# Helical recognition of a Microcystis DUF433 protein

Target, a DUF433 domain-containing protein from Microcystis: MDWETRITLNPDILVGKPIIKGTRIAVEFIIDLLAQGWSIDEILRNYPGITVEDIQACLSYASVMLKSEKVYAIPA

Starting design, an 87-residue minibinder: MNEEAFREFKEAFREFKEAVSRGDKAAEKRAGKRMIRAAKRIFDPSDRVSRRYREQIEQMINNLEGYAENDPERGVEAAEPIIERLQ

The predicted pose of the binder on its target:
């Protein structure tokens, strides 16, 4: 998944937190909705203006970030 | 929840939607501002709702605010889930 075309950091929006491009919706907010059990369809219905590809980009971004940090987080 | 603010939000949304339908840009702007002002009053700081539920609604309001002036048809779409959730 190529998140780079859909996720951006804008210092003027949410203090530079990663957001879906063209919106004020943070990547972490979308991930929290999914963790709360929201379906993709529920998210699209309640937050018009984003796409399933935007939600997938949020997950891809998080996956990349976790892989780059995983070695020193928790030994298991 | 502030029931008076929610009733004002619904009233202003009806005016906003009608103005959008007829292309009346001055009425869109007036109703849109009133709609956003009312929406931001729906939860006061002392309300005892879950943080998650409040964040969900506030993000819907933020989404609406981002569209109301520059993409009013999307603004209509963004307001509808707020009403559905709070009814």

## The site

The target offered helical residues F29, L33, Q36, W38's neighbor N46 and loop residues including R24, I25, W38, Y47, P48 and G49. The binder's helix 3 lay across this surface, with Q56, Q59 and M60 gathered around target Y47, while helix 4 reached target W38, N46, P48 and G49. All structures were computed, and every binding outcome is a prediction from a modeled interface, not a measurement.

## The rim at Q36, N46 and P48

Against the starting design, R52K+Y67F+R85Y likely lost heavily on binding. No reliable pose emerged. In helix 3, R52 had touched target Q36, and Y67 had hydrogen-bonded to the target's P48 backbone; in helix 4, R85 had bonded to target N46. Phenylalanine lacks tyrosine's hydroxyl, a plausible cost, though no substitution was isolated.

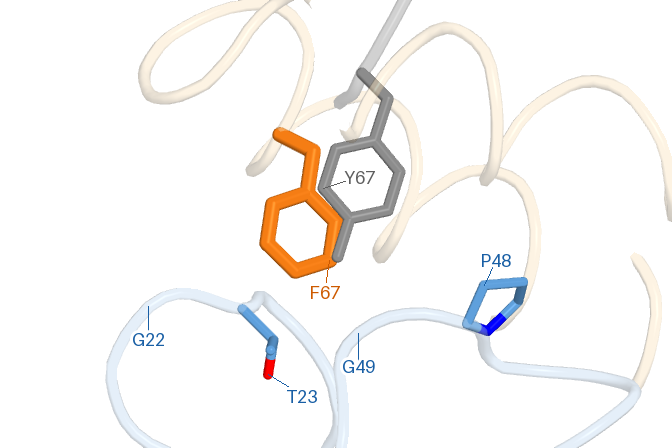
Y67F near target G22, T23, P48 and G49, with the old side chain gray, the new orange and the target blue. The close-ups each come from a single predicted structure, whose polar contacts are dashed; the text goes by what most predictions agree on, which may be fewer bonds.

With N63R+P81E in place, the binder was predicted to fall far below the running best. Its placement became uncertain. N63 in helix 3 had hydrogen-bonded to the target's P48 backbone, and P81 in helix 4 had rested on target N46. Longer, charged side chains may have fitted these close contacts poorly.

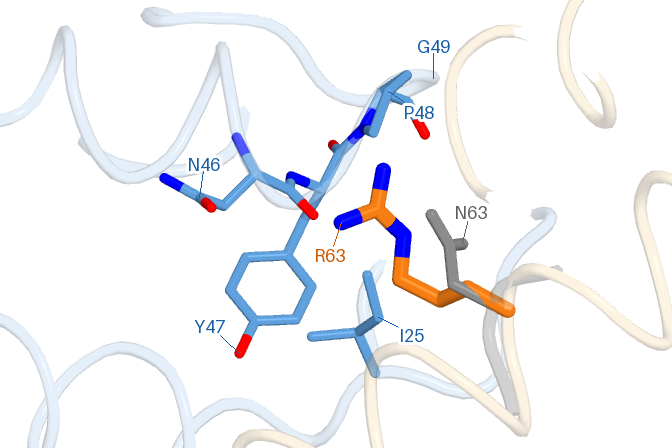
N63R, overlaid on the earlier pose, near target I25, Y47 and P48.

Relative to the running best, R52Y+R74Q made a much poorer predicted binder. The model could not settle on a complex. The arginines had lain against target Q36 and, from helix 4, P48 and G49; losing their reach or charge may have mattered.

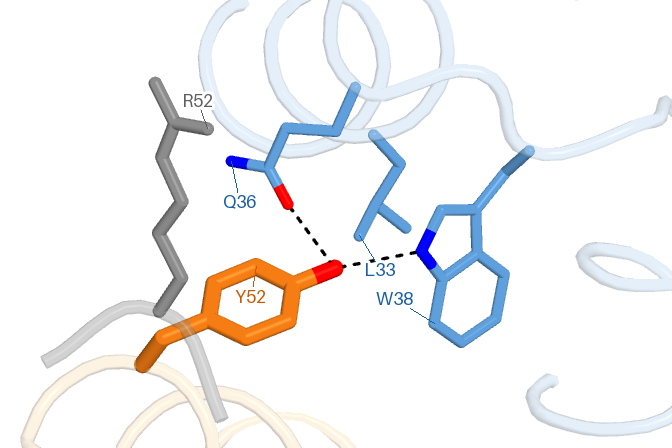
R52Y beside target L33, Q36 and W38.

## The aromatic patch and its borders

Q59V sent predicted binding up against the running best and was carried forward. In mid-helix 3, glutamine had touched target I25, F29 and Y47; valine kept F29 and Y47. A compact hydrocarbon presumably suited these rings better than an amide that made no hydrogen bond to the target.

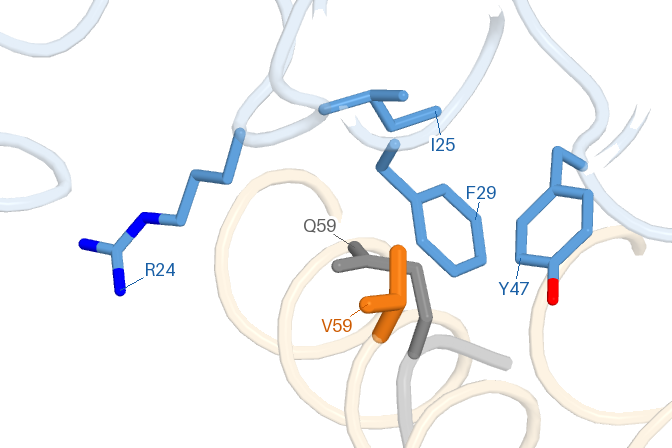
Q59V among target R24, I25, F29 and Y47.

The modeling suggested that E77D+R85Q greatly loosened binding versus the running best. No dependable arrangement was found. Both substitutions shortened helix 4 side chains, perhaps pulling position 77 away from target P48 and position 85 from W38 and N46.

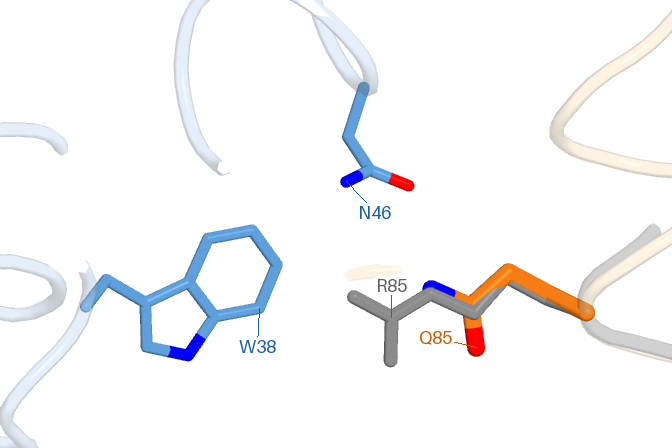
R85Q, overlaid on the earlier pose, near target W38 and N46.

A39G+P81A appeared to boost predicted binding and joined the running best. Position 39, in helix 2, had no lasting target contact, and A81 lay on target N46 and P48 as proline had. Binder Q56 gained target F29, while N63 moved its hydrogen bond from the target's P48 backbone to that of R24. Removing proline may have relaxed helix 4, but the credit belonged to the pair.

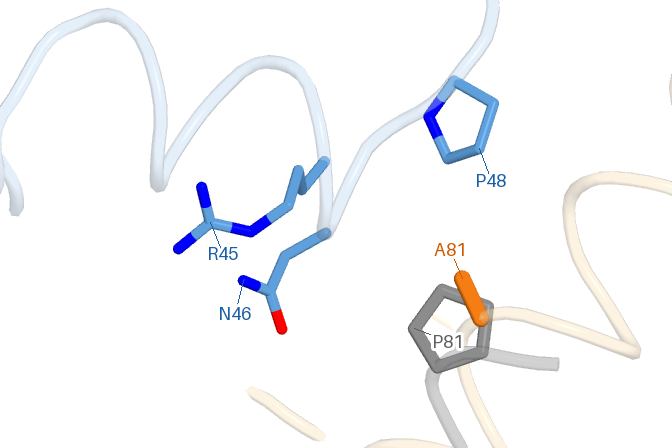
P81A beside target R45, N46 and P48.

Against the running best, N63Y+Y67S likely lost by a wide margin. Y63 spread over target T23, I25, Y47 and P48, trading the R24 backbone bond for one to P48. S67 lost tyrosine's bond to P48 and made no stable contact. Broader packing at 63 apparently could not compensate.

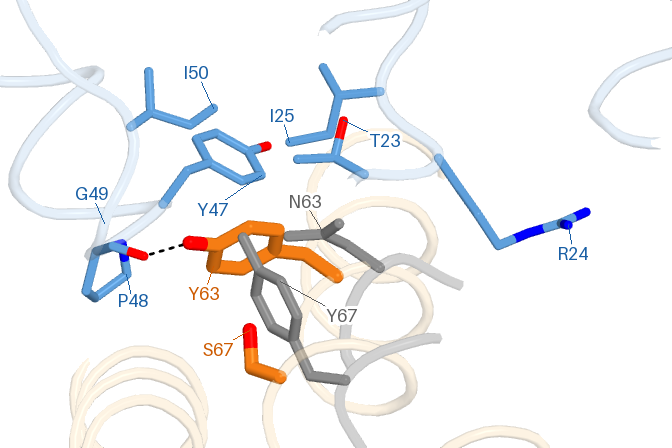
N63Y+Y67S near target T23, R24, I25, Y47 and P48.

## Helix 3 across F29 and Y47

With E55P+Q56T, the binder was expected to underperform the running best severely. It had no trustworthy pose. E55 had touched target F29; Q56 had packed against F29, L33 and W38 and hydrogen-bonded to Q36 and, through backbone, Y47. Proline can disrupt a helix, and threonine lacks glutamine's reach.

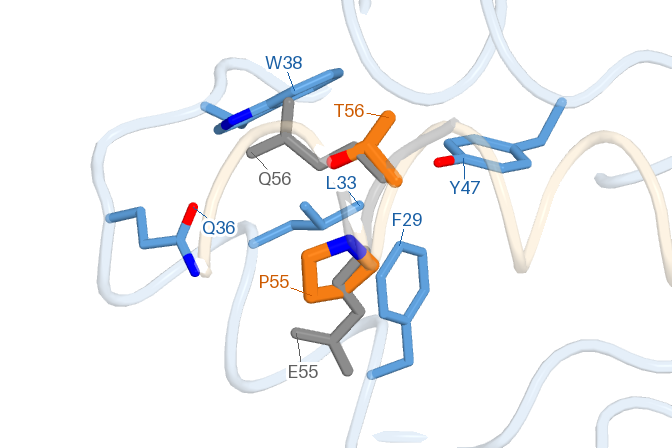
E55P+Q56T near target F29, L33, Q36, W38 and Y47.

Relative to the running best, V59Y+E77V gave a far weaker predicted binder. Docking was unresolved. Tyrosine may have crowded target F29 and Y47, where valine had fitted, while V77 replaced the longer side chain lying on target P48.

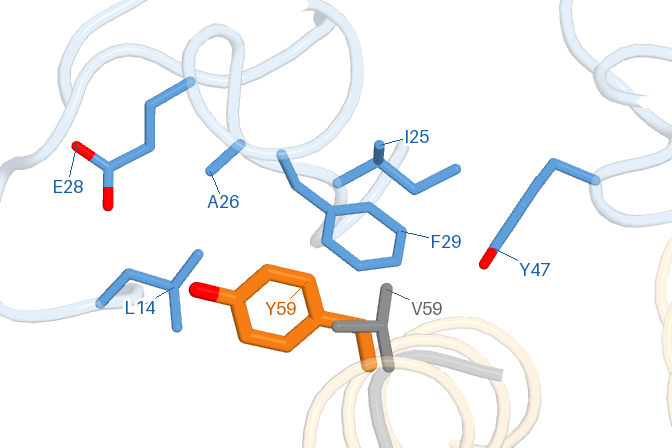
V59Y near target I25, F29 and Y47.

M60A sent computed binding sharply down from the running best. The binder no longer found a clear position. Methionine had extended from helix 3 onto target N46 and Y47, and a lone methyl group probably left that space unfilled.

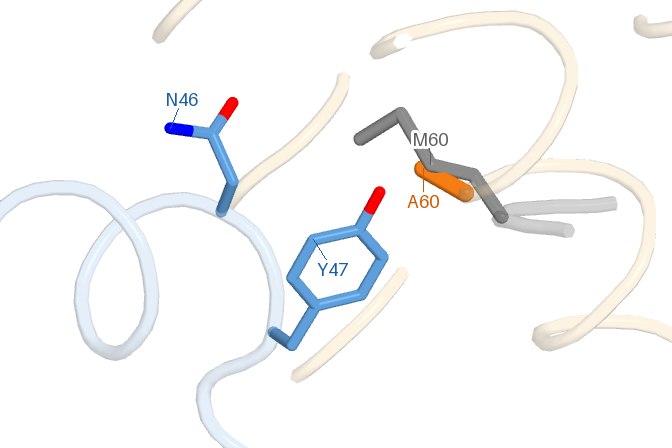
M60A beside target N46 and Y47.

The modeling suggested that V59L+N63D+Y67P loosened binding drastically. No convincing complex formed. Leucine added bulk beside target F29 and Y47, while aspartate and proline lacked the side-chain donors that had suited the target's R24 and P48 backbones. Any of these could have contributed.

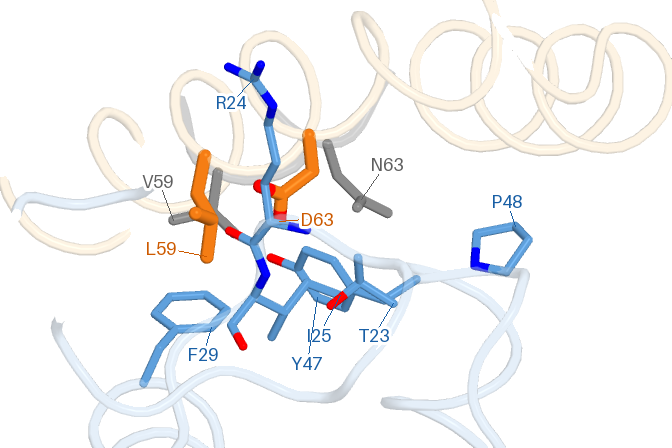
V59L+N63D, overlaid on the earlier pose, near target R24, I25, F29, Y47 and P48.

Y53R appeared to compromise predicted binding badly. Neither residue at this helix 3 position touched the target consistently, yet binder E55 lost target F29 and Y67 lost its P48 bond, while N62 gained R24. The effect looked indirect, perhaps because tyrosine had supported the binder's fold.

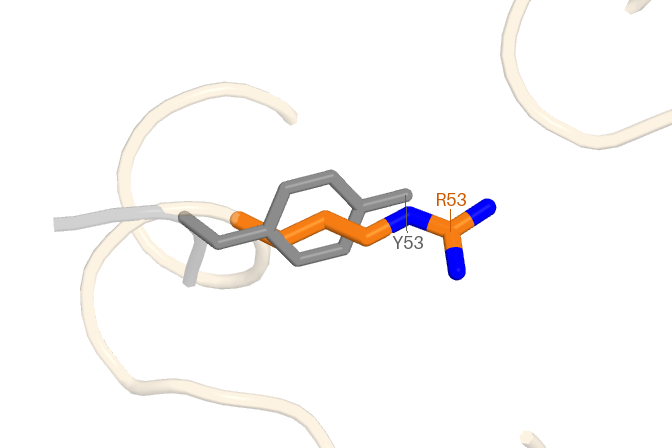
Y53R, with no target residue close enough to be drawn.

Against the running best, E55I likely tied on binding, and it was not kept. Isoleucine lay on target F29 as glutamate had. Binder N62 gained contact with target R24 and E69 formed a salt bridge to it, without evident net benefit.

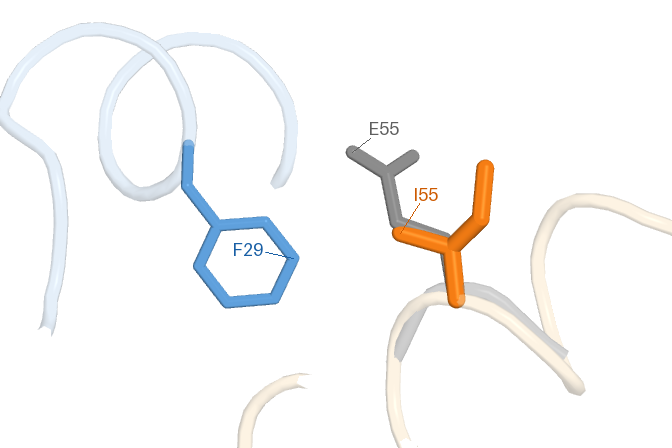
E55I beside target F29.

With V59N in place, the binder was predicted to trail the running best by far. Its pose became unreliable. A short polar amide probably suited target F29 and Y47 poorly; the original glutamine, with its extra methylene, may have packed more easily.

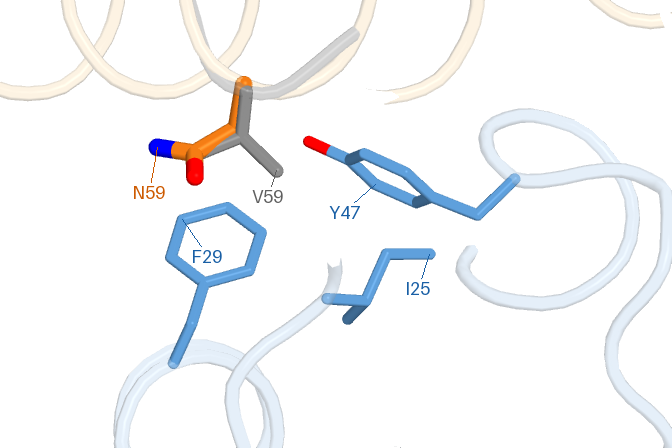
V59N near target I25, F29 and Y47.

## The Q36 and R24 edges

Relative to the running best, D44S+R52L+G75A made a better predicted binder and was retained. L52 touched target Q36 as arginine had, while loop position 44 and helix 4 position 75 stayed off the target. Alanine favors helices more than glycine does, but the contacts did not explain the gain.

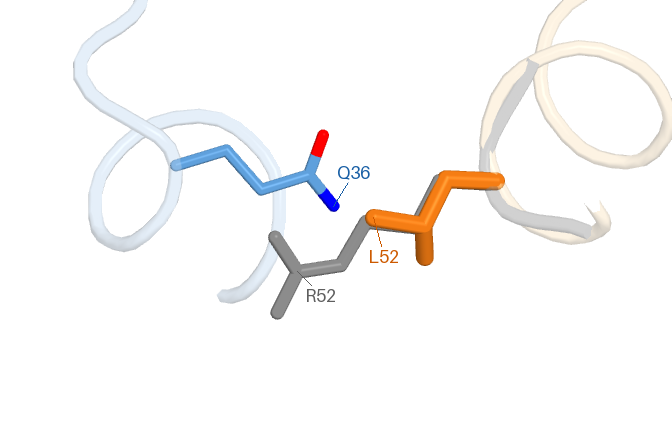
R52L beside target Q36.

F13Y+Q56V+A68V sent expected binding far below the running best. The complex could not be placed with confidence. F13 in helix 1 and A68 in helix 3 had made no regular target contact, so enlarging them may have disturbed the fold. Valine also removed the Q56 amide that had faced target Q36.

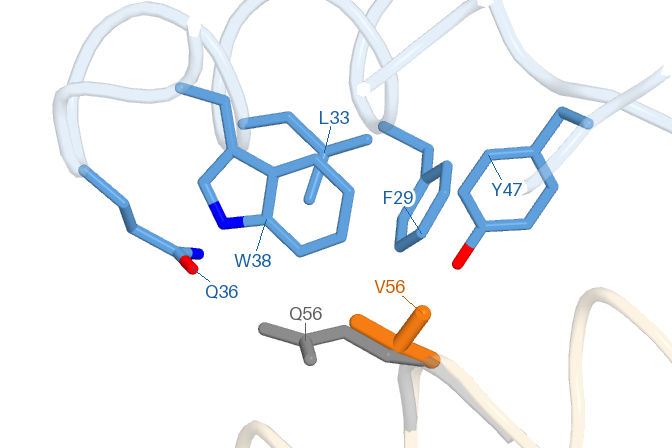
Q56V, overlaid on the earlier pose, near target F29, L33, Q36, W38 and Y47.

The modeled complex suggested that L52S+E55L+N62W loosened binding. Along helix 3, S52 only grazed target Q36, and L55 stayed on F29. W62 kept asparagine's contact with target R24 and added a bond to its backbone, while binder E65 gained a salt bridge to R24. These additions may not have repaid the thinner packing at 52.

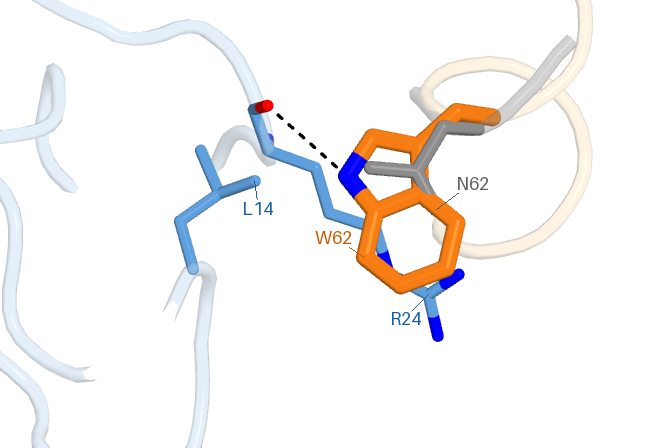
N62W near target L14 and R24.

F43Y+Q56V appeared to weaken predicted binding. Loop position 43 remained off the interface. V56 kept target W38 and the backbone bond to Y47 but lost F29, L33 and the Q36 hydrogen bond. That loss was the likelier cause, although F43Y was not tested separately.

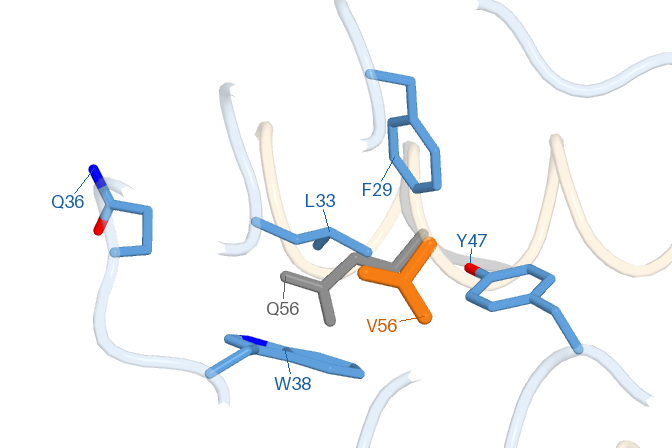
Q56V among target F29, L33, Q36, W38 and Y47.

## The complete interface

The best design carried A39G+D44S+R52L+Q59V+G75A+P81A and was predicted to bind far better than the start, with a confidently modeled interface.

Final design: MNEEAFREFKEAFREFKEAVSRGDKAAEKRAGKRMIRAGKRIFSPSDRVSRLYREQIEVMINNLEGYAENDPERAVEAAEAIIERLQ

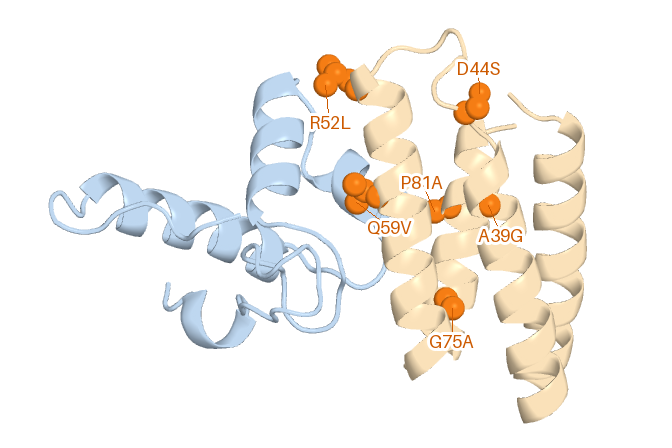
The final complex, with the target pale blue, the binder pale orange and substituted side chains as orange spheres.

At the center, the predictions favored compact, nonpolar V59 against target F29 and Y47, long M60 over N46 and Y47, and Q56 reaching L33 and W38 while bonding to Q36. Around these, they favored designs keeping N63 and Y67 as hydrogen-bond partners for the target's R24 and P48 backbones, and R85 for N46. Leucine at 52 and alanine at 81 suited the rim, though these peripheral preferences came only from combined substitutions. Position 55 accepted glutamate or isoleucine.

The predictions disfavored asparagine at 59, alanine at 60 and replacing Y53 with arginine. Less certainly, they argued against bulk at 59, short side chains at 56 and proline in helix 3. Added contacts with target R24 brought no predicted gain in the designs that showed them.